# Binding a helix and a strand on a bacterial metal-binding protein

The target was a bacterial metal-binding protein, or possibly one domain of it. Its site comprised helical surfaces, a histidine-containing loop and a neighbouring strand.

Target sequence: MSRSRKQAGRIVLNHSTHLPGLLPLLARLAEEPGIKTITPGRIAPVKGRPTPLRVRVTTPIIGGYKLQARAQGSVQEVFVVTDMAADDLQTLLNRLLAR

The starting design, an 84-residue minibinder, met this site with its own strands.

Starting sequence: MIKKIFEWLKKNYDGFEISIYGDHVIILRFKEDPKNPKKKFKEIMKKIRKEFPEVKGIAVIVISSKPAYYYLFQKGGGSSWYSQ

Folding the sequences together gives this model.
């Protein structure tokens, strides 16, 4: 446990707690004026290579979209309520990820 | 905003190791797990909202020995979940 205290930021990035980088991204998304509600969903392992965080708008839902976030051998659903068009939301997500 | 919340938590809760990750994430690790960590997690999130009514764009992770509890502060509310 001493290692996790010295590396608190690495705990946040560790596979055992959540997808690396997703929480900071969602916090930034929550500040955007067109975003009404963000609800993180299921996280599940996927086999394969480690990858950087990628977030994709996948499926319309009532009032918004389901997103799929992938990183480091895991995938997580995220639900976003917004009036934004899907392409505009994807562009916003890409911009937030690049920063 | 994040520094104000962090300092308030340090003043009001001594049962945690508390840290900040970046500009948007606060991490609280229980020094000793309480009997009901989920109840304590919910209590703390309510108190943060009460003390900082306009909070948004801040995520809080509360770590017990097994589950971690997550809260994302959004305009007027928030979302909670947990992970292994």

All structures and binding changes were computed from predicted interfaces rather than measured. Each variant was made from the best binder so far, called the working design.

## The helical face and the strand beside it

The first variant combined Y21Q, K56H and G57M. Binder Tyr21 had rested against target Gly9, Leu13 and Pro24. Binder Lys56 had grazed target Glu31, as had Gly57, which also skimmed target Ala27 and Ala30. The prediction put binding sharply down, and no reliable pose emerged. Losing the aromatic ring or crowding the target helix with methionine may have been responsible.

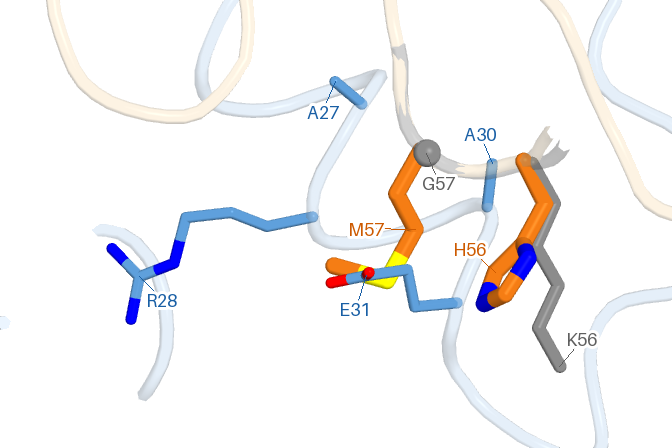
G57M and K56H are overlaid on the earlier pose near target Ala27, Arg28, Ala30 and Glu31, with old side chains gray, new ones orange and target residues blue. Throughout, dashed lines are the polar contacts of just the one model drawn; some don't hold up in repeat predictions, and the text doesn't count them.

Y70L and Q74R came next. Binder Tyr70 had lain against target His18 and Leu23, while binder Gln74 had touched target Thr37 and Ile38 and hydrogen-bonded to the latter's backbone. In this variant, modelled binding was far weaker than in the working design. The binder could not be placed with confidence, perhaps because a ring and a backbone bond were disturbed together.

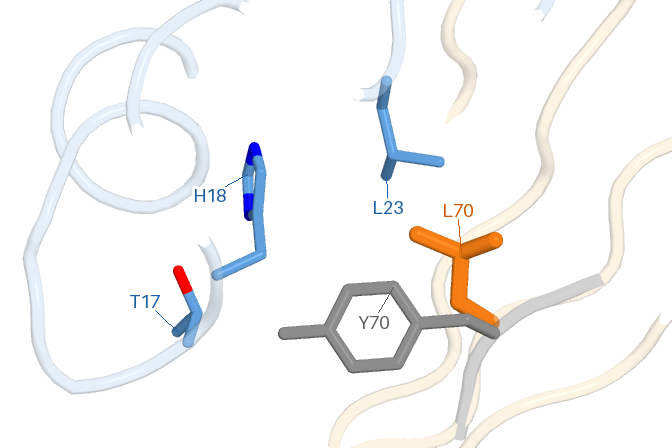
Y70L is overlaid on the earlier pose beside target Thr17, His18 and Leu23.

## The histidine loop and the margins

I61E put a carboxylate where binder Ile61 had contacted target Val12 and Leu23. The computed verdict was improved binding, and the swap entered the working design. Glu61 only brushed target His15, Ser16 and Leu23. A polar side chain may have suited this polar loop, although no specific bond explained the gain.

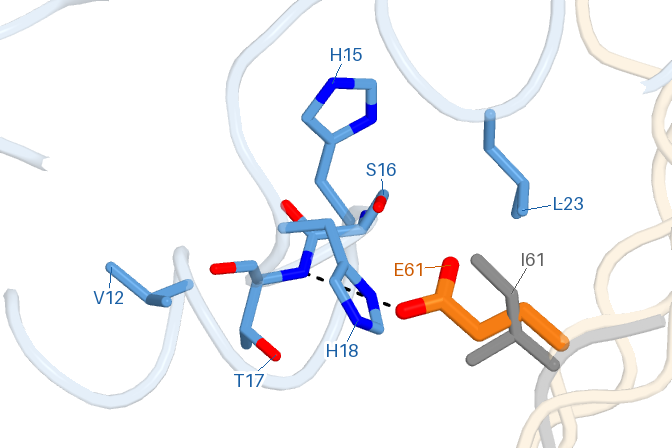
I61E is shown with target Val12, His15, Ser16, Thr17, His18 and Leu23.

P67G replaced a binder loop proline that had no lasting target contact. It seemed to hurt predicted binding and was dropped. Glycine made no lasting contact either, but the pose moved, suggesting that proline's rigidity had helped position the adjoining strands.

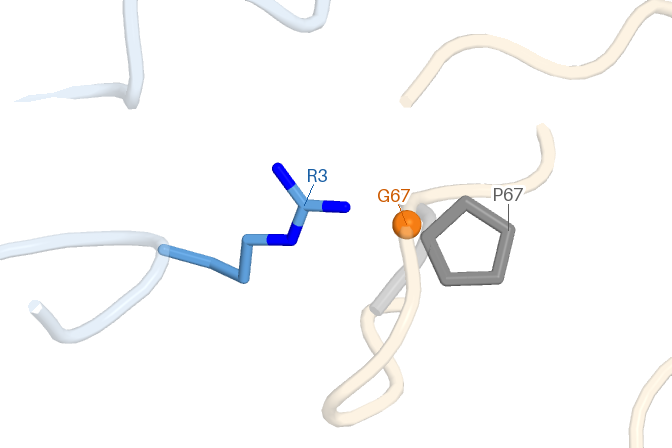
P67G is shown with target Arg3.

S19I and G76N altered a strand and a loop position of the binder, neither in steady contact with the target. The modelled effect was a tighter hold, and both swaps were kept. The binder shifted, with Asn76 grazing target Lys36 and Ile19 still lacking a steady partner. Isoleucine's preference for strands may have helped, but the two contributions could not be separated.

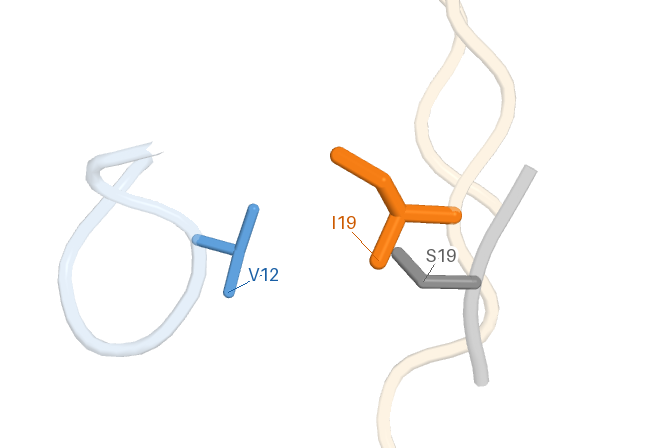
S19I is shown with target Val12.

## The binder's third and fourth strands

A59L was paired with Q74F. Binder Ala59 had sat against target Leu23, and binder Gln74 had bonded to the backbone of target Ile38. The computed call was a steep fall in binding, with no dependable pose. Leucine may have been too bulky, and phenylalanine's side chain could not supply the hydrogen bond.

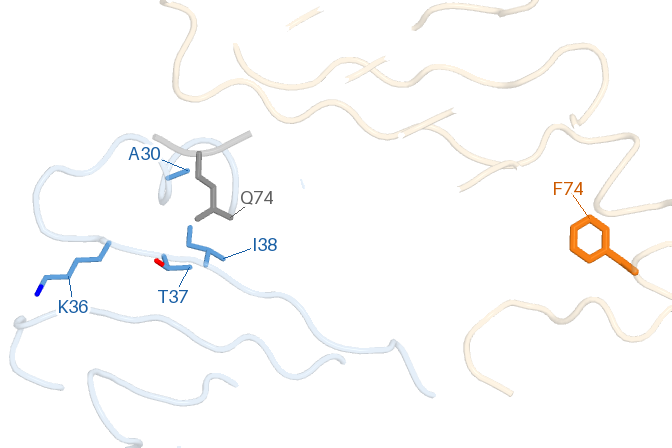
Q74F is overlaid on the earlier pose near target Ala30, Lys36, Thr37 and Ile38.

I63E introduced a charge at binder Ile63, which had no regular target partner. In this variant, the predicted association was weaker than in the working design. Glu63 lightly touched target Val12, a nonpolar neighbour that probably offered little compensation for taking water away from a carboxylate.

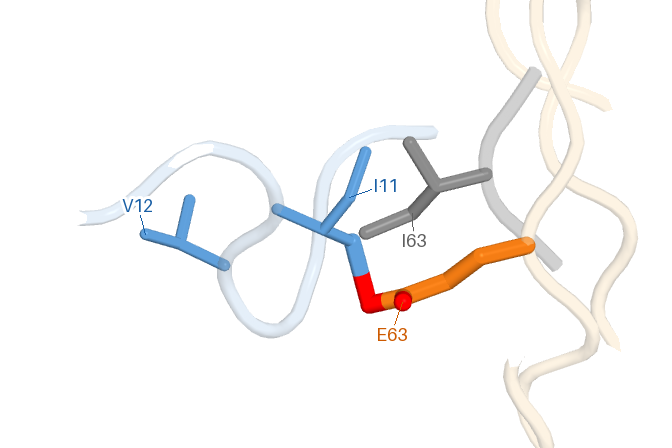
I63E is shown with target Ile11 and Val12.

L72I reshaped binder Leu72, which had nestled among target Leu26, Ala27 and Ile38. The verdict was greatly reduced predicted binding. Of those partners Ile72 kept only Leu26. Elsewhere binder Ser83 met target Thr17 and binder Gln84 hydrogen-bonded to target Arg42, without offsetting the loss. Since both side chains were hydrophobic and equal in size, the position of the branch apparently mattered.

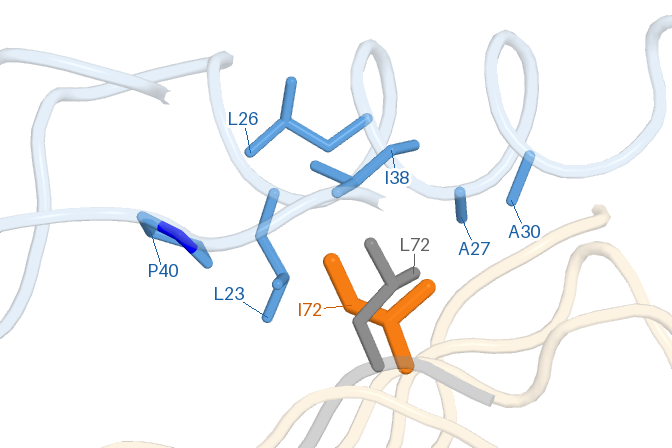
L72I is shown among target Leu23, Leu26, Ala27, Ala30, Ile38 and Pro40.

Q74M changed only the binder glutamine that bonded to the backbone of target Ile38. It appeared to hurt modelled binding badly. In a shifted pose, Met74 spread over target Ala30, Ile35, Lys36, Thr37 and Ile38. Binder Tyr70 gained a hydrogen bond to target Thr17, and binder Leu72 and Ser83 gained packing. Broader contact evidently could not replace the amide's bond to the target strand.

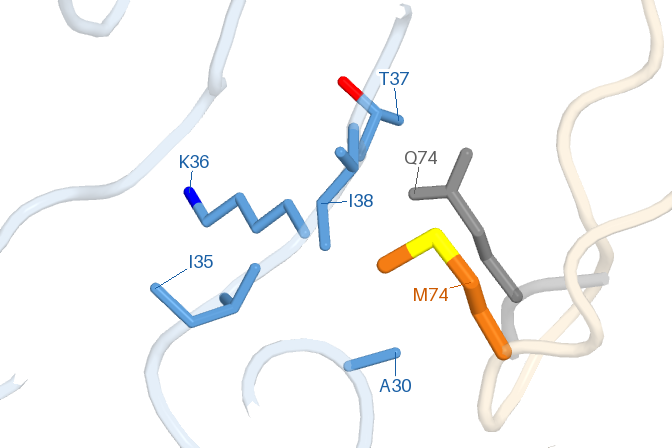
Q74M is shown with target Ala30, Ile35, Lys36, Thr37 and Ile38.

## Around target Leu23

V25N came with I58V. Binder Val25 had covered target Leu23 and Pro24, and binder Ile58 had skimmed target Ala27. The predicted effect was a much looser hold. Asn25 retained only target Pro24, while Val58 kept its light touch. A polar amide on a hydrophobic patch was the likelier cause, though neither swap was tested alone.

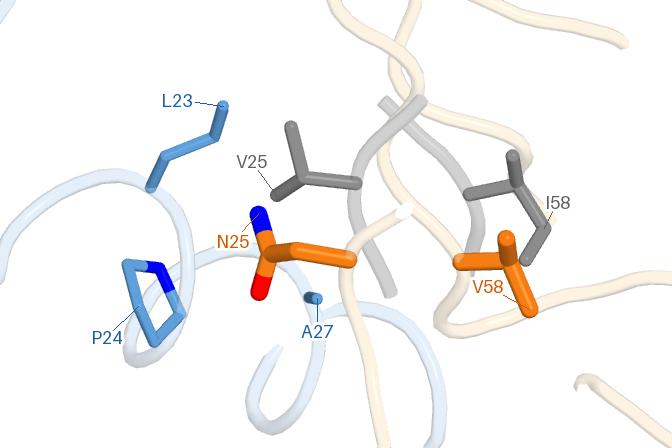
V25N and I58V are shown with target Leu23, Pro24 and Ala27.

E61L revisited binder Glu61, then in glancing contact with target His15, Ser16, His18 and Leu23. The model called binding far down and gave no trustworthy pose. This fitted a preference for polarity beside the loop. The original isoleucine had supported a pose, however, so side-chain shape probably counted too.

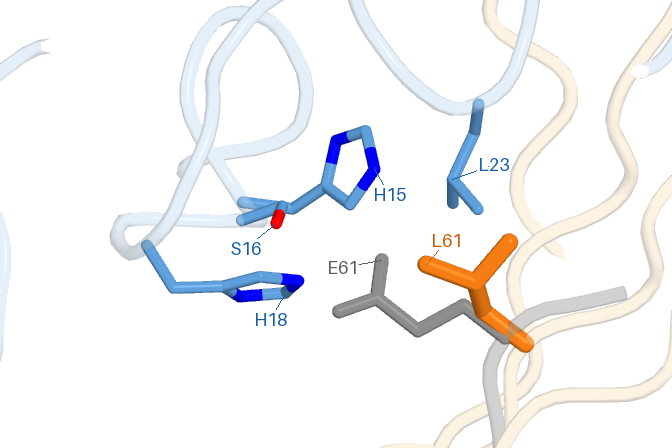
E61L is overlaid on the earlier pose beside target His15, Ser16, His18 and Leu23.

Y21S, Y70F and F73I altered three binder aromatics. Tyr21 by then had no steady contact, Tyr70 hydrogen-bonded to target His18 and leaned on it and on target Leu23, and binder Phe73 grazed target Ala30. In this variant, binding was expected to be much weaker than in the working design, and the pose was uncertain. Removing the Tyr70 hydroxyl was one plausible cause, and weakening the binder's fold another.

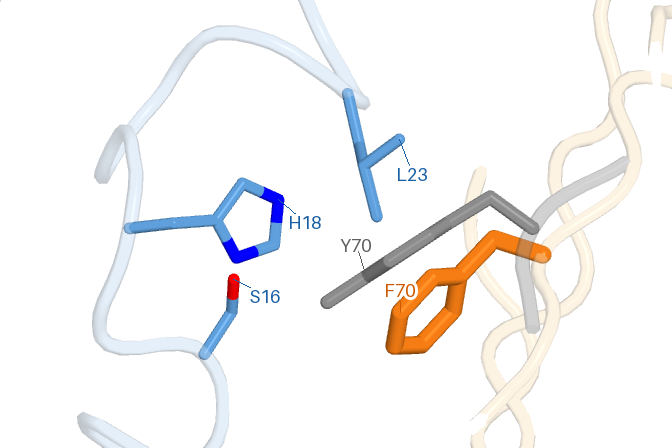
Y70F is overlaid on the earlier pose near target Ser16, His18 and Leu23.

H24D, G57V and W81L followed. Binder His24 had met target Ala27 and Arg28, binder Gly57 had brushed the same helix, and binder Trp81 had spanned target Leu23 and Pro40. The computed verdict was severely reduced binding, without a credible pose. Leucine may have been too small to replace tryptophan, or valine too large to replace glycine.

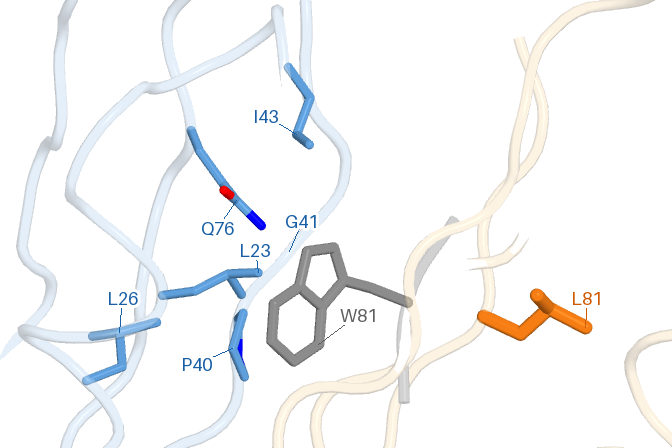
W81L is overlaid on the earlier pose among target Leu23, Leu26, Pro40, Gly41, Ile43 and Gln76.

## The binder's first strand and adjoining loop

I19A, I58V and F73V each trimmed a binder side chain. Ile19 had lacked a steady partner, while Ile58 and Phe73 had just reached target Ala27 and Ala30, respectively. The set seemed very harmful to predicted binding, and no pose was assigned with confidence. Such faint contacts did not explain the loss, which may have arisen within the binder's fold.

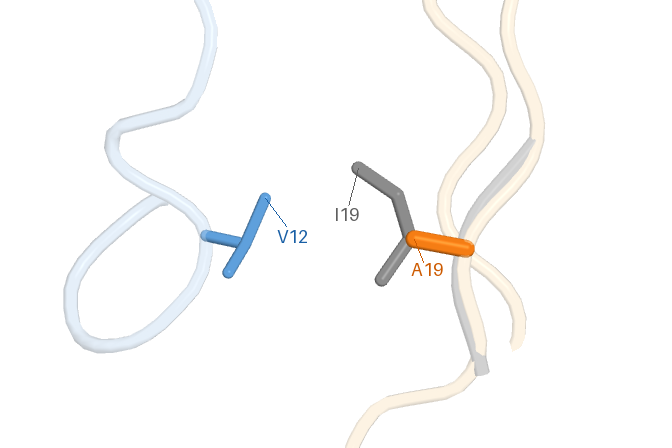
I19A is overlaid on the earlier pose near target Val12.

F6Y, G22D and V60I changed helix, loop and strand positions of the binder, none with a persistent target contact. The computed effect was a tighter hold, and all three joined the working design. Asp22 settled against target Pro24 and formed a salt bridge with target Arg28, while binder Tyr6 and Ile60 made no steady contact. The charge pair was the likeliest contributor, although it was not isolated.

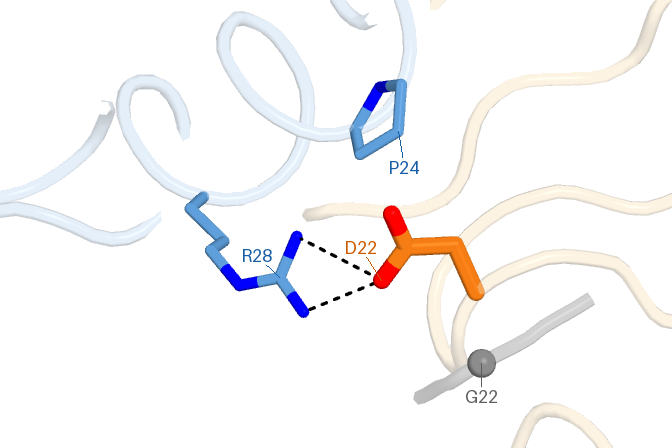
G22D is shown with target Pro24 and Arg28.

D22L, I27S and K31D replaced that bridging aspartate along with binder Ile27 and Lys31, neither then in regular contact with the target. The call was a large drop in predicted binding, with no reliable pose. Leucine could not pair with the charge on target Arg28, and serine may also have destabilized the binder's strand.

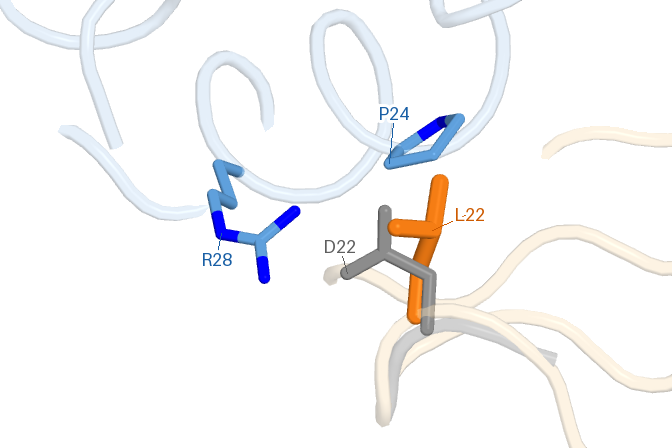
D22L is overlaid on the earlier pose beside target Pro24 and Arg28.

## The target strand from Ile38 to Pro40

I19S accompanied S79P. Binder Ile19 had by then come to rest on target Val12, and binder Ser79 had hydrogen-bonded to the backbone of target Ile38. In this variant, modelled binding was far weaker than in the working design. The pose moved, Ser19 had no steady contact, and Pro79 lay against target Thr39. Proline cannot donate a hydrogen bond, which probably compounded the lost packing.

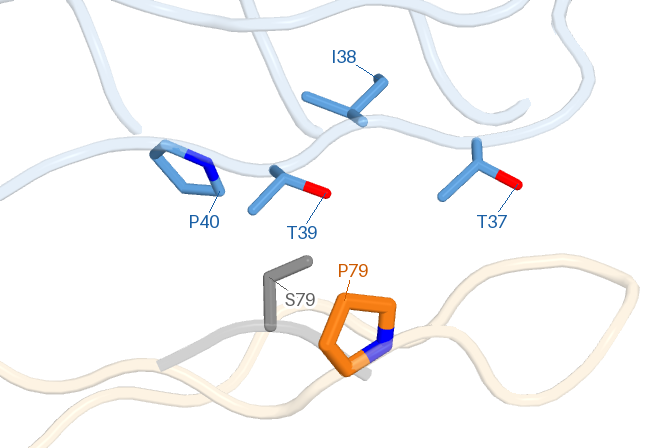
S79P is shown with target Thr37, Ile38, Thr39 and Pro40.

H24R and W81R introduced two arginines. Binder His24 had touched target Ala27 and Arg28, and binder Trp81 had covered target Leu23, Leu26, Pro40 and Ile43. The predicted verdict was greatly reduced binding. In an altered pose, binder Arg24 kept its neighbours and formed a salt bridge with target Glu31, but sat near the like charge of target Arg28. Binder Arg81 merely grazed target Pro40. Lost hydrophobic packing and charge repulsion probably outweighed new hydrogen bonds from binder Lys75 to the backbones of target Glu32, Pro33 and Ile35.

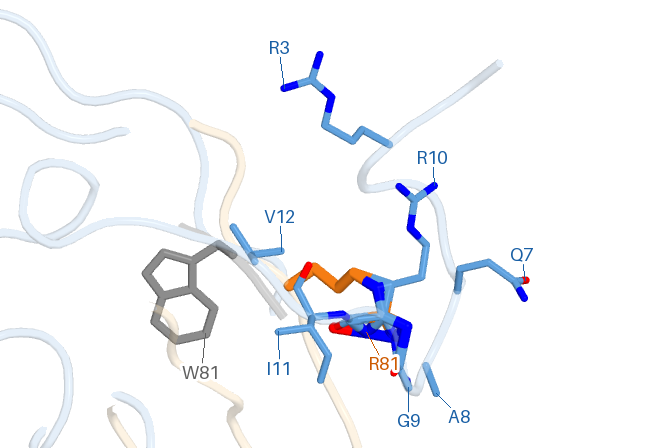
W81R is shown with the old binder overlaid on the new pose, alongside target Arg3 and Gln7 through Val12.

## The whole interface

The best design carried F6Y, S19I, G22D, V60I, I61E and G76N. It was predicted to bind far better than the start, with a confidently modelled interface.

Final sequence: MIKKIYEWLKKNYDGFEIIIYDDHVIILRFKEDPKNPKKKFKEIMKKIRKEFPEVKGIAIEVISSKPAYYYLFQKNGGSSWYSQ

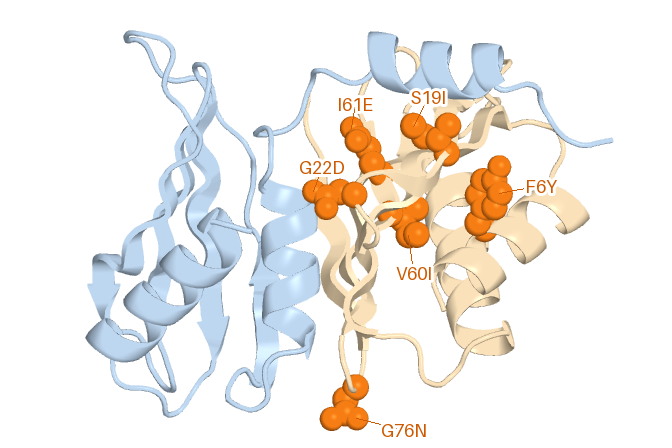
The final complex is shown with the target pale blue, the binder pale orange and side chains that differ from the start as orange spheres.

The predictions favored a closely fitted hydrophobic centre, with binder Val25, Ala59, Tyr70 and Trp81 around target Leu23. Binder position 72 called for leucine rather than isoleucine to reach target Leu26, Ala27 and Ile38. Toward the edges, binder Ile19 met target Val12, binder Arg29 met target Ile11, and binder His24 met target Ala27 and Arg28.

They also favored well-placed polar groups: binder Gln74 and Ser79 bonding to the backbone of target Ile38, and binder Tyr70 bonding to target Thr17 and the backbone of target His18. Acidic side chains were preferred at binder position 61, beside the histidine loop, and probably at 22, opposite target Arg28.

Single swaps argued against leucine at binder position 61, glutamate at 63, glycine at 67 and trading the amide at 74 for more nonpolar contact. Combined swaps suggested, less certainly, avoiding bulk at 57 and 59, polarity at 25, proline at 79 and loss of the aromatic rings at 70 and 81.